# An antibody Fv against a TGS domain

The binder covers a surface of neighbouring strands and loops, rich in arginine and dotted with hydrophobic side chains, on a TGS domain-containing protein from Gemmatimonadota.

Target: MSEAVRIYINGKPLDVEPTATALEAVAVWDETQADAIRSGERMITDSRGIQTANDTVVHNGAIFRIVRARQTAGDDSDYDSL

Starting design: VH: QVQLQESGPGLVKPSETLSLTCTVSGGSVSDSIPLWGWIRQPPGKGLEWIGSIFYDGVTLYNPSLKSRVTISVDTSKNQFSLKMNSMTAADTAVYYCARLNDVFDSDDEYYEYYGFDYWGQGTLVTVSS VL: QSALTQPPSVSGAPGQRVAISCTGSSANIGAGYAVHWYQQLPRTAPKLLIYGNSNRPSGVPDRFSGSQSGTSASLVITGLQPEDEADYFCQSYDRSLNADVFGTGTKVTVL

A model of the two together, with the target as the first chain:
Amino acid sequence: MSEAVRIYINGKPLDVEPTATALEAVAVWDETQADAIRSGERMITDSRGIQTANDTVVHNGAIFRIVRARQTAGDDSDYDSL
Amino acid sequence: QVQLQESGPGLVKPSETLSLTCTVSGGSVSDSIPLWGWIRQPPGKGLEWIGSIFYDGVTLYNPSLKSRVTISVDTSKNQFSLKMNSMTAADTAVYYCARLNDVFDSDDEYYEYYGFDYWGQGTLVTVSS
Amino acid sequence: QSALTQPPSVSGAPGQRVAISCTGSSANIGAGYAVHWYQQLPRTAPKLLIYGNSNRPSGVPDRFSGSQSGTSASLVITGLQPEDEADYFCQSYDRSLNADVFGTGTKVTVL
């Protein structure tokens, strides 16, 4: 039984397909933010500020935050097109 | 300033269900960023996170307790609650409610993470026949 | 088995320096999750002492400092005072457990 999953982006709930990636979910939520992530201006983190790979498949209750890339406390890891 | 207060029975019989409520004042459980949590401390021992809840009812649970725990929120009363089934003597503890806070900085577009910044005073729950 | 381990106790004379370690793993501190510290005076609720590895909330004296390196964190108290006698807990997030985790706790004794 495949059901939509409930996730949270910047504290706002969103129901998405269970096969959606984090970036696909952001694109449903706000296409401008998804473009900023693709360009490397912004990145997706979990609820505690650790970068989430753009192609991470969502799960029910997933919490995502969209933040400016290259934070001083942030990781400069090689996630997708940063 | 945010204040939290636990309420509920101080004595629970073995195998019965604990029910506690946390009342929030000076803030709102409807805030979409903070999580509202339950933490317990057996006498003379350390702190154990039980679980946390968002304003819309989504929960995160300690995996070791998940099968017995339900956390709920009532935004109309500005409260959140804990139910824990099948209580035993090992569940005797002080139970705290707390706010896990983070704040969005719009200038840097980044979150500041404050941890559990406001705690209730705690309520002792004794499990005894 | 605790995800964050602390020494059970440390002690020092007034005016001395004590340090409390918080040892985690690659699933929590080592993954970059922030470490918070709480002070618990006898018969009181825990109080946030340090957040985000090293930041002091308003009202916390500057003799308390936090740091993080690798999979571990440290709380340092300089100029130890009798009122610092308390239990101290670290706390972080563990992505393998999907859980907030508290350290095992350290009792600070002022001699």
């Amino acid at each position: 039984m495949s059901e939509a999953v409930r996730i949270y982006i910047n504290g706002k709930p969103l129901d998405v397909e269970p096969t959606a990636t984090a970036l696909e979910a952001v694109a449903v939520w706000d296409e401008t933010q998804a473009d900023a992530i693709r360009s490397g201006e912004r990145m997706i983190t979990d609820s505690r500020g650790i970068q989430t790979a753009n192609d991470t498949v969502v799960h029910n209750g997933a919490i995502f935050r969209i933040v400016r890339a290259r934070q001083t406390a942030g990781d400069d890891s090689d996630y997708d097109s940063l | 300033q945010v204040q939290l207060q636990e309420s509920g029975p101080g004595l629970v019989k073995p195998s019965e269900t604990l029910s506690l409520t946390c009342t929030v004042s000076g803030g709102s459980v409807s805030d979409s960023i903070p999580l509202w949590g339950w933490i317990r401390q057996p006498p003379g021992k350390g702190l154990e996170w039980i679980g946390s809840i968002f304003y819309d009812g989504v929960t995160l649970y300690n995996p070791s307790l998940k099968s017995r725990v339900t956390i709920s929120v009532d935004t109309s009363k500005n409260q959140f609650s804990l139910k824990m089934n099948s209580m035993t003597a090992a569940d005797t503890a002080v139970y705290y409610c707390a706010r896990l806070n983070d704040v969005f900085d719009s200038d840097d577009e980044y979150y500041e993470y404050y941890g559990f910044d406001y705690w209730g005073q705690g309520t002792l729950v004794t499990v005894s026949s | 088995q605790s995800a964050l381990t602390q020494p059970p106790s440390v002690s020092g004379a007034p005016g001395q320096r004590v340090a409390i370690s918080c040892t985690g793993s690659s699933a929590n501190i080592g993954a970059g999750y922030a470490v918070h510290w709480y002070q618990q005076l006898p018969r009181t609720a825990p109080k946030l002492l340090i957040y985000g590895n090293s930041n002091r909330p308003s009202g916390v004296p500057d003799r308390f400092s936090g740091s993080q390196s690798g999979t571990s964190a440290s709380l340092v108290i300089t100029g130890l005072q009798p009122e610092d006698e308390a239990d101290y807990f670290c706390q972080s997030y563990d992505r393998s457990l999907n859980a907030d985790v508290f350290g095992t706790g350290t009792k600070v004794t002022v001699l």

Structures and changes in binding alike come from computation, not measurement. Numbering is sequential along each chain, rather than by an antibody scheme. Binder residues carry VH or VL, and unlabelled residues are the target's.

## The surface around Ile50, Ile63 and Val67

Step 1. VH Tyr110 in CDR-H3 packs against Val67. VL Tyr33 in CDR-L1 hydrogen-bonds to Asp46 and lies against it, Arg48 and Ile50. Do VH Y110N and VL Y33W weaken the modelled interaction?

Prediction: Yes, greatly, and no reliable pose emerges. Tryptophan lacks the hydroxyl suited to Asp46, which may matter, but either substitution could be responsible.

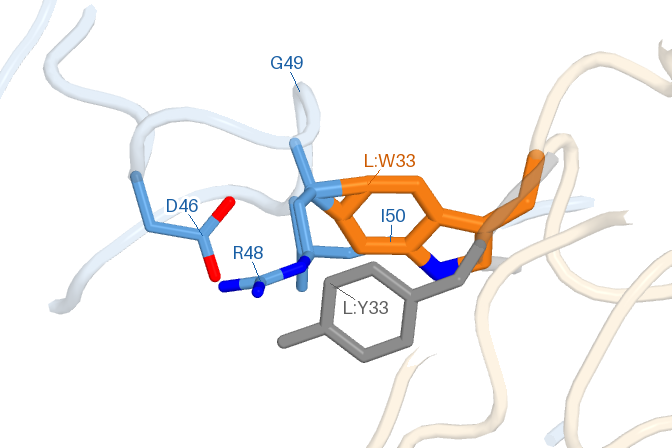
VL Y33W beside Asp46, Arg48 and Ile50, with the old side chain gray, the new one orange and target residues blue. Here and below, any dashes link polar atoms that lie close in one sampled model; the discussion ignores those that don't recur across predictions.

Step 2. VH Phe54 in CDR-H2 rests on Ile63, and VH Asp108 in CDR-H3 grazes Arg68. Evaluate VH F54L with VH D108Y: better binder, worse binder, or equivalent?

Prediction: Better binder, and the new running best. VH Leu54 reaches both Tyr8 and Ile63, VH Tyr108 still only grazes Arg68, and VH Asp102 gains packing against Arg65. Leucine may fit between the strands more easily, though neither substitution is isolated.

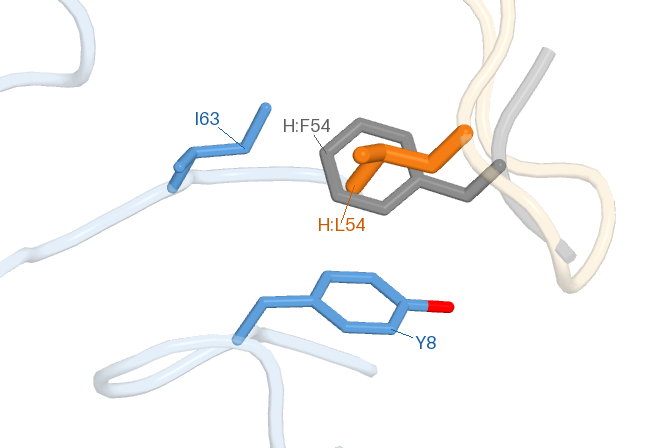
VH F54L with Tyr8 and Ile63.

Step 3. VH Leu60 in CDR-H2 brushes Ile63, as VL Ala31 in CDR-L1 does Ile50. If we make VH L60R and VL A31L, do we lose predicted affinity?

Prediction: No, affinity is about the same, and the running best stands. VL Leu31 stays marginal. VH Arg60 brings like charge near Arg48, perhaps offset by the new bonds VL Arg95 makes to Asp46 and the Gln51 backbone.

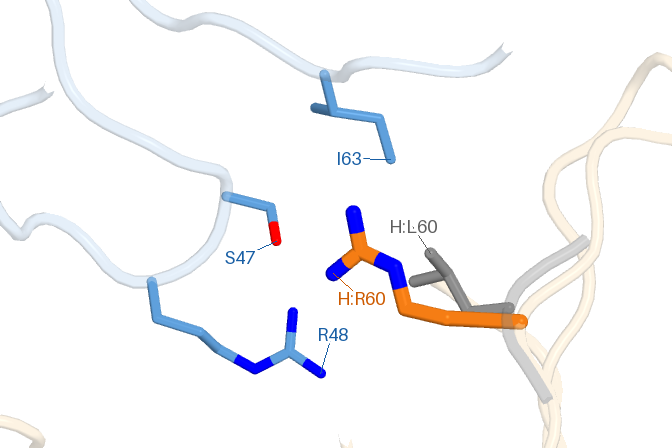
VH L60R with Ser47, Arg48 and Ile63.

Step 4. VL Gly32 in CDR-L1 scarcely meets Ile50, while VL Tyr93 in CDR-L3 lies against Arg48. Is VL G32I with VL Y93W an improvement or a regression?

Prediction: A large regression, with no dependable pose. Both add bulk, which may crowd the Arg48 loop, and losing glycine could also strain CDR-L1.

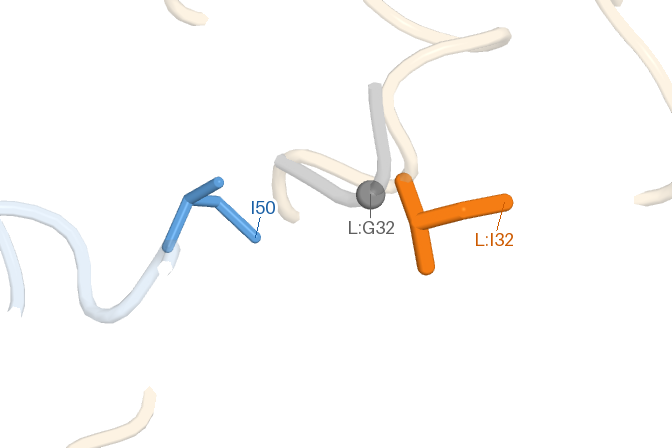
VL G32I near Ile50, laid onto the earlier pose.

## CDR-H2 and the Tyr8 strand

Step 5. VH Tyr55 hydrogen-bonds to the Gly11 backbone, and VH Asp56 both bonds to and packs against Tyr8. Do VH Y55E and VH D56N leave modelled binding unchanged?

Prediction: No, binding goes down. The pose shifts, and VH Asn56 takes over the Gly11 bond while VH Glu55 hardly touches it. New packing elsewhere apparently cannot replace lost contacts with Tyr8 and the VH Glu109 salt bridge to Arg42.

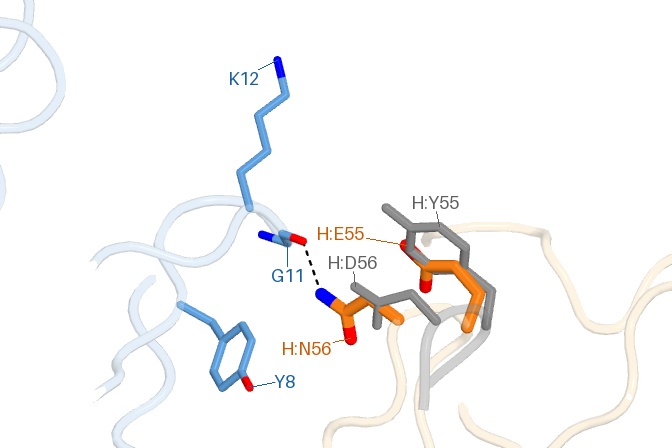
VH Y55E and VH D56N near Tyr8, Gly11 and Lys12, with the old binder laid onto the new pose.

Step 6. VH Leu54 spans Tyr8 and Ile63, next to the bond from VH Tyr55 to Gly11. Could VH L54P and VH Y55H give a tighter predicted hold?

Prediction: No, a looser hold. Neither new residue keeps steady contact. Proline may distort the loop, and histidine may be too short to reach Gly11.

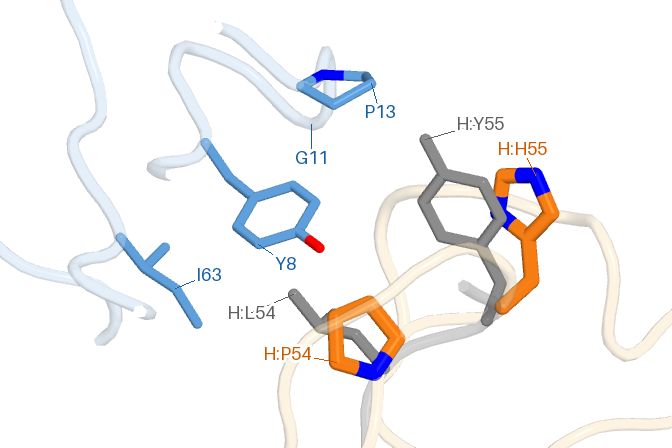
VH L54P and VH Y55H with Tyr8, Gly11 and Ile63.

## CDR-H3 and its CDR-H2 neighbours

Step 7. VH Tyr111 hydrogen-bonds to Asn10 and lies across Arg65 and Val67. Does VH Y111Q weaken the modelled interaction?

Prediction: Yes, severely. Glutamine merely skims Thr45 and Gly49, the pose moves, and VH Glu109 loses its backbone bond with Arg68. The flat ring and its hydroxyl probably anchor CDR-H3 in a way a flexible amide cannot.

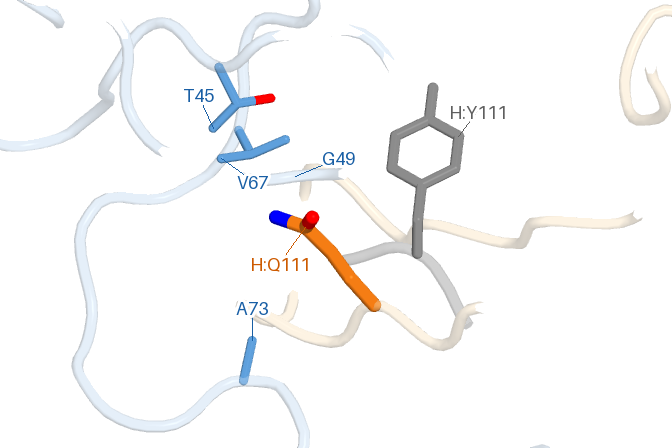
VH Y111Q with Thr45, Gly49 and Val67, with the old binder laid onto the new pose.

Step 8. In the running best, VH Tyr110 only grazes Val67. Evaluate VH Y110I: better, worse, or equivalent?

Prediction: Equivalent, so tyrosine stays. Isoleucine lightly touches Val67 and Arg68, suggesting that the ring contributes little here.

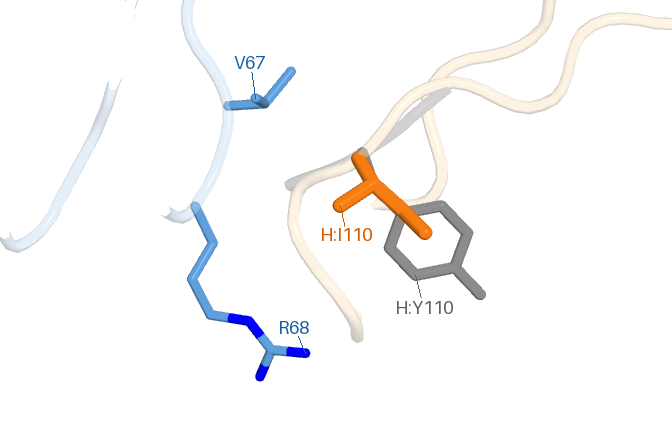
VH Y110I with Val67 and Arg68.

Step 9. VH Val58 in CDR-H2 packs against Tyr8. VH Glu109 forms a salt bridge with Arg42, rests against Arg68 and pairs with its backbone. If we make VH V58F and VH E109G, do we lose predicted affinity?

Prediction: Yes, affinity falls sharply. VH Phe58 meets Asn60 and Gly61, but VH Gly109 retains only faint contact, and the bonds to Asn10 and Gly11 disappear. Glycine removes the charge and probably loosens the loop, though this pair cannot separate the causes.

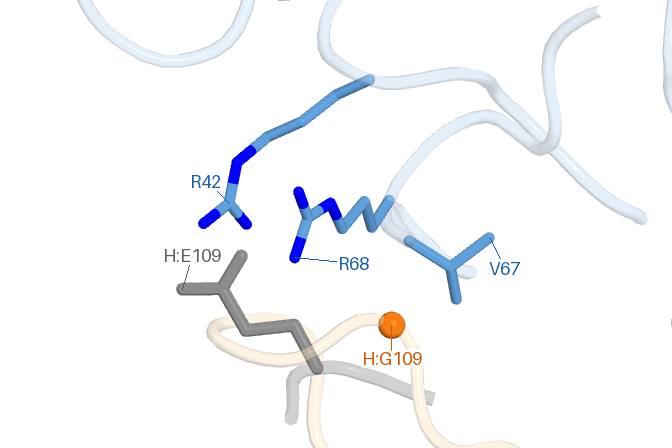
VH E109G with Arg42, Val67 and Arg68.

Step 10. VH Leu54 contacts Tyr8 and Ile63, and VH Leu60 brushes Ile63. Is VH L54F with VH L60F an improvement or a regression?

Prediction: Neither; it performs on par and is not kept. VH Phe54 covers the same residues and VH Phe60 settles on Ile63. That added packing may be cancelled by losses elsewhere, including the VH Tyr111 bond to Asn10.

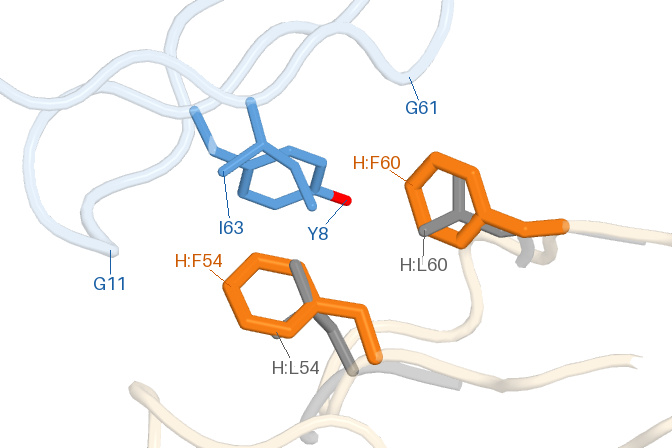
VH L54F and VH L60F with Tyr8, Gly61 and Ile63.

Step 11. VH Asp56 bonds to Tyr8, while VH Tyr111 bonds to Asn10 and covers Arg65 and Val67. Do VH D56N and VH Y111W leave modelled binding unchanged?

Prediction: No, binding goes far down, and the pose shifts. VH Asn56 keeps the Tyr8 contacts. VH Trp111 packs against Asn10 and Arg65 but gives up the hydrogen bond and Val67. Ring size alone seems insufficient, although losing the aspartate's charge may contribute.

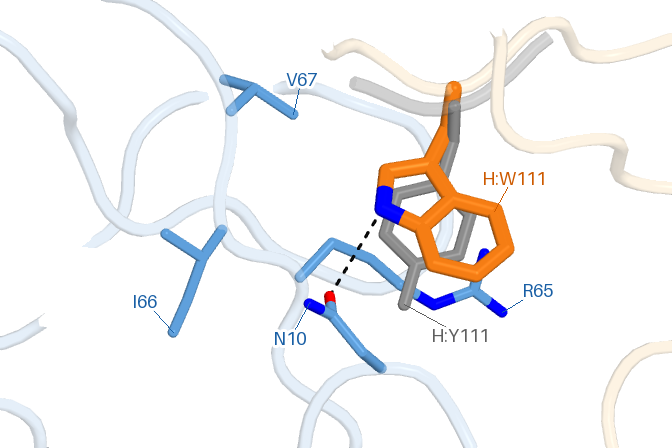
VH Y111W with Asn10, Arg65 and Val67, with the old binder laid onto the new pose.

## The VH loops from Gly11 to Arg70

Step 12. VH Ser32 in CDR-H1 rests on Gly11, and VH Val58 on Tyr8. Could VH S32L and VH V58F give a tighter predicted hold?

Prediction: Yes, a tighter hold, and this becomes the running best. VH Leu32 stays on Gly11, and VH Phe58 covers Tyr8, Asn60 and Gly61, although VH Leu54 leaves Ile63. Glycines expose flat backbone that larger nonpolar groups can cover, which may explain the pair's gain. It also points to VH E109G as the likelier cause of the loss in step 9.

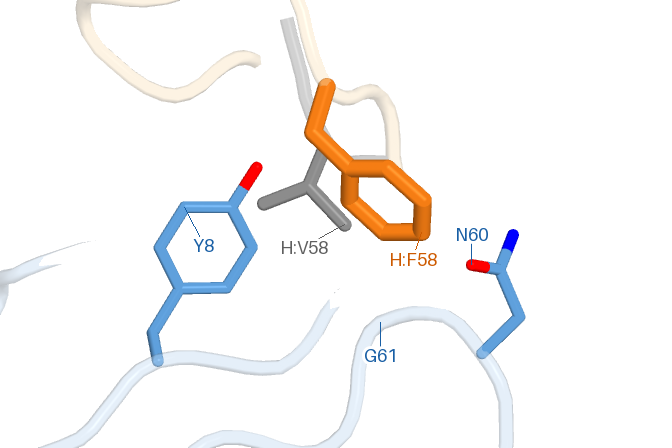
VH V58F with Tyr8, Asn60 and Gly61.

Step 13. VH Phe58 now lies across Tyr8, Asn60 and Gly61. Does VH F58Q weaken the modelled interaction?

Prediction: Yes, drastically, leaving no trustworthy pose. Valine and phenylalanine both support a pose here, so the patch probably needs a nonpolar partner.

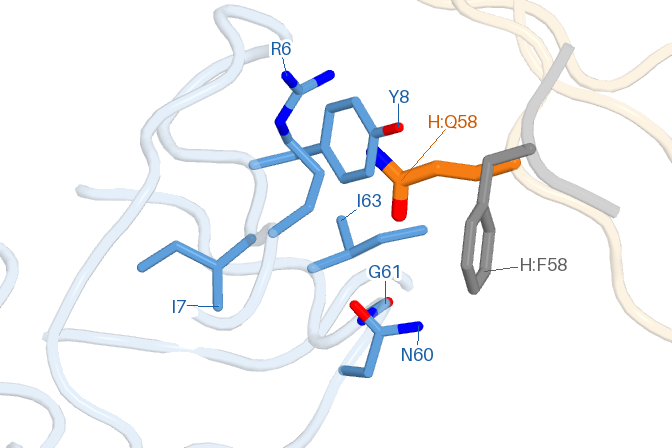
VH F58Q near Tyr8, Asn60 and Gly61, laid onto the earlier pose.

Step 14. VH Tyr110 still makes only slight contact with Val67. Evaluate VH Y110D: better, worse, or equivalent?

Prediction: Better binder, and it is carried forward. Aspartate packs against Val67 and forms a salt bridge with Arg70, while VH Asp107 gains a backbone bond to Arg68. Since isoleucine changed little, charge is the likely benefit.

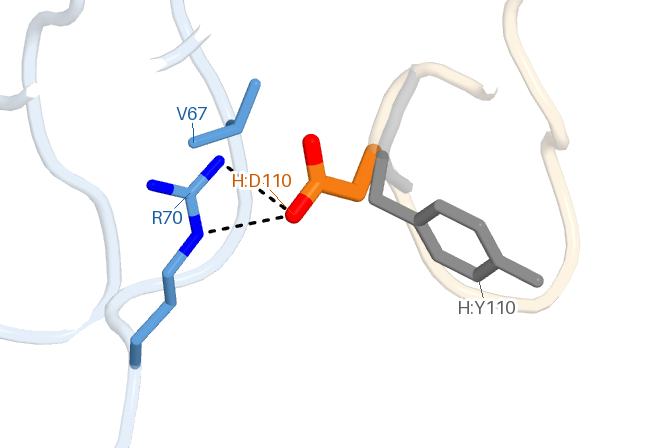
VH Y110D with Val67 and Arg70.

Step 15. VH Leu35 in CDR-H1 hardly reaches Arg48. If we make VH L35N, do we lose predicted affinity?

Prediction: Yes, affinity falls steeply. Asparagine is just as distant, so direct contact does not explain it. VH Leu32 loses Gly11 and VH Asp107 loses its Arg68 bond, suggesting that the leucine supports the surrounding loops.

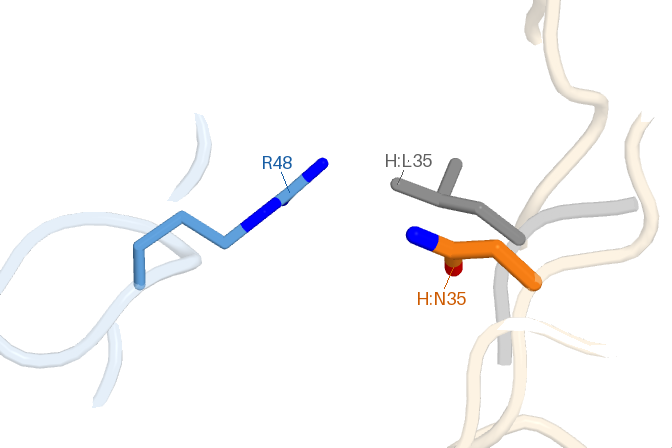
VH L35N near Arg48.

Step 16. VH Tyr55 bonds to the Gly11 backbone. VH Tyr113 in CDR-H3 lies on Arg48 and Gly49 and bonds to the latter's backbone. Is VH Y55N with VH Y113R an improvement or a regression?

Prediction: A large regression. Both replacements make only glancing contact, the pose shifts, and backbone bonds to Arg68 are lost. Asparagine may fall short of Gly11, and arginine probably suits this positive surface poorly.

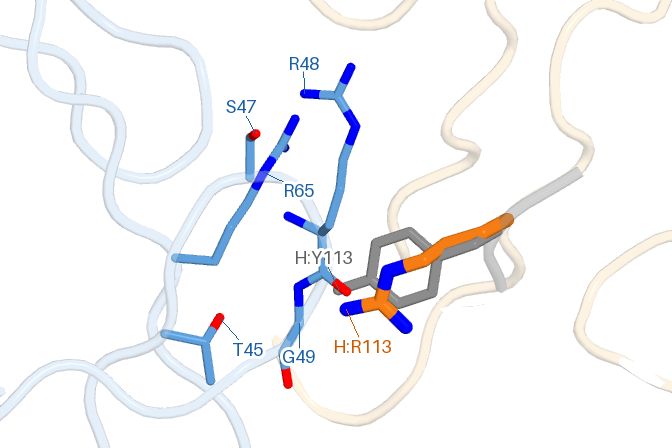
VH Y113R with Arg48, Gly49 and Arg65.

## What the target wants

The overall best is the step 14 design, carrying VH S32L, F54L, V58F, D108Y and Y110D. It is predicted to bind far better than the start, with moderate confidence in the interface.

Final design: VH: QVQLQESGPGLVKPSETLSLTCTVSGGSVSDLIPLWGWIRQPPGKGLEWIGSILYDGFTLYNPSLKSRVTISVDTSKNQFSLKMNSMTAADTAVYYCARLNDVFDSDYEDYEYYGFDYWGQGTLVTVSS VL: QSALTQPPSVSGAPGQRVAISCTGSSANIGAGYAVHWYQQLPRTAPKLLIYGNSNRPSGVPDRFSGSQSGTSASLVITGLQPEDEADYFCQSYDRSLNADVFGTGTKVTVL

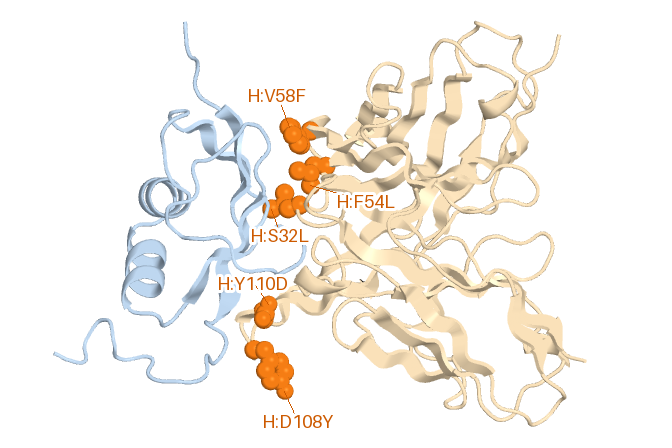
The final complex, with the target pale blue, the binder pale orange and side chains that differ from the start as orange spheres.

The predictions favor acidic side chains facing the arginines: VH Asp56 at Arg6, VH Asp102 at Arg65, VH Glu109 at Arg42, VH Asp110 at Arg70 and VL Asp100 at Arg48. CDR-H3 also holds Arg68 through backbone hydrogen bonds.

They favor tyrosines that pack or hydrogen-bond, above all VH Tyr111 across Asn10, Arg65 and Val67. VH Tyr55, VH Tyr113, VL Tyr33 and VL Tyr93 look worth keeping too, although each was changed only alongside another residue. Around Tyr8, Gly11 and Gly61 they favor nonpolar cover: leucine at VH 32, leucine or phenylalanine at VH 54, and phenylalanine at VH 58.

They argue against polar amides at VH 35, 58 and 111, even where, as at VH 35, the residue hardly meets the target. Less certainly, they also argue against tryptophan in place of the contact tyrosines, proline at VH 54, glycine at VH 109 and arginine at VH 113.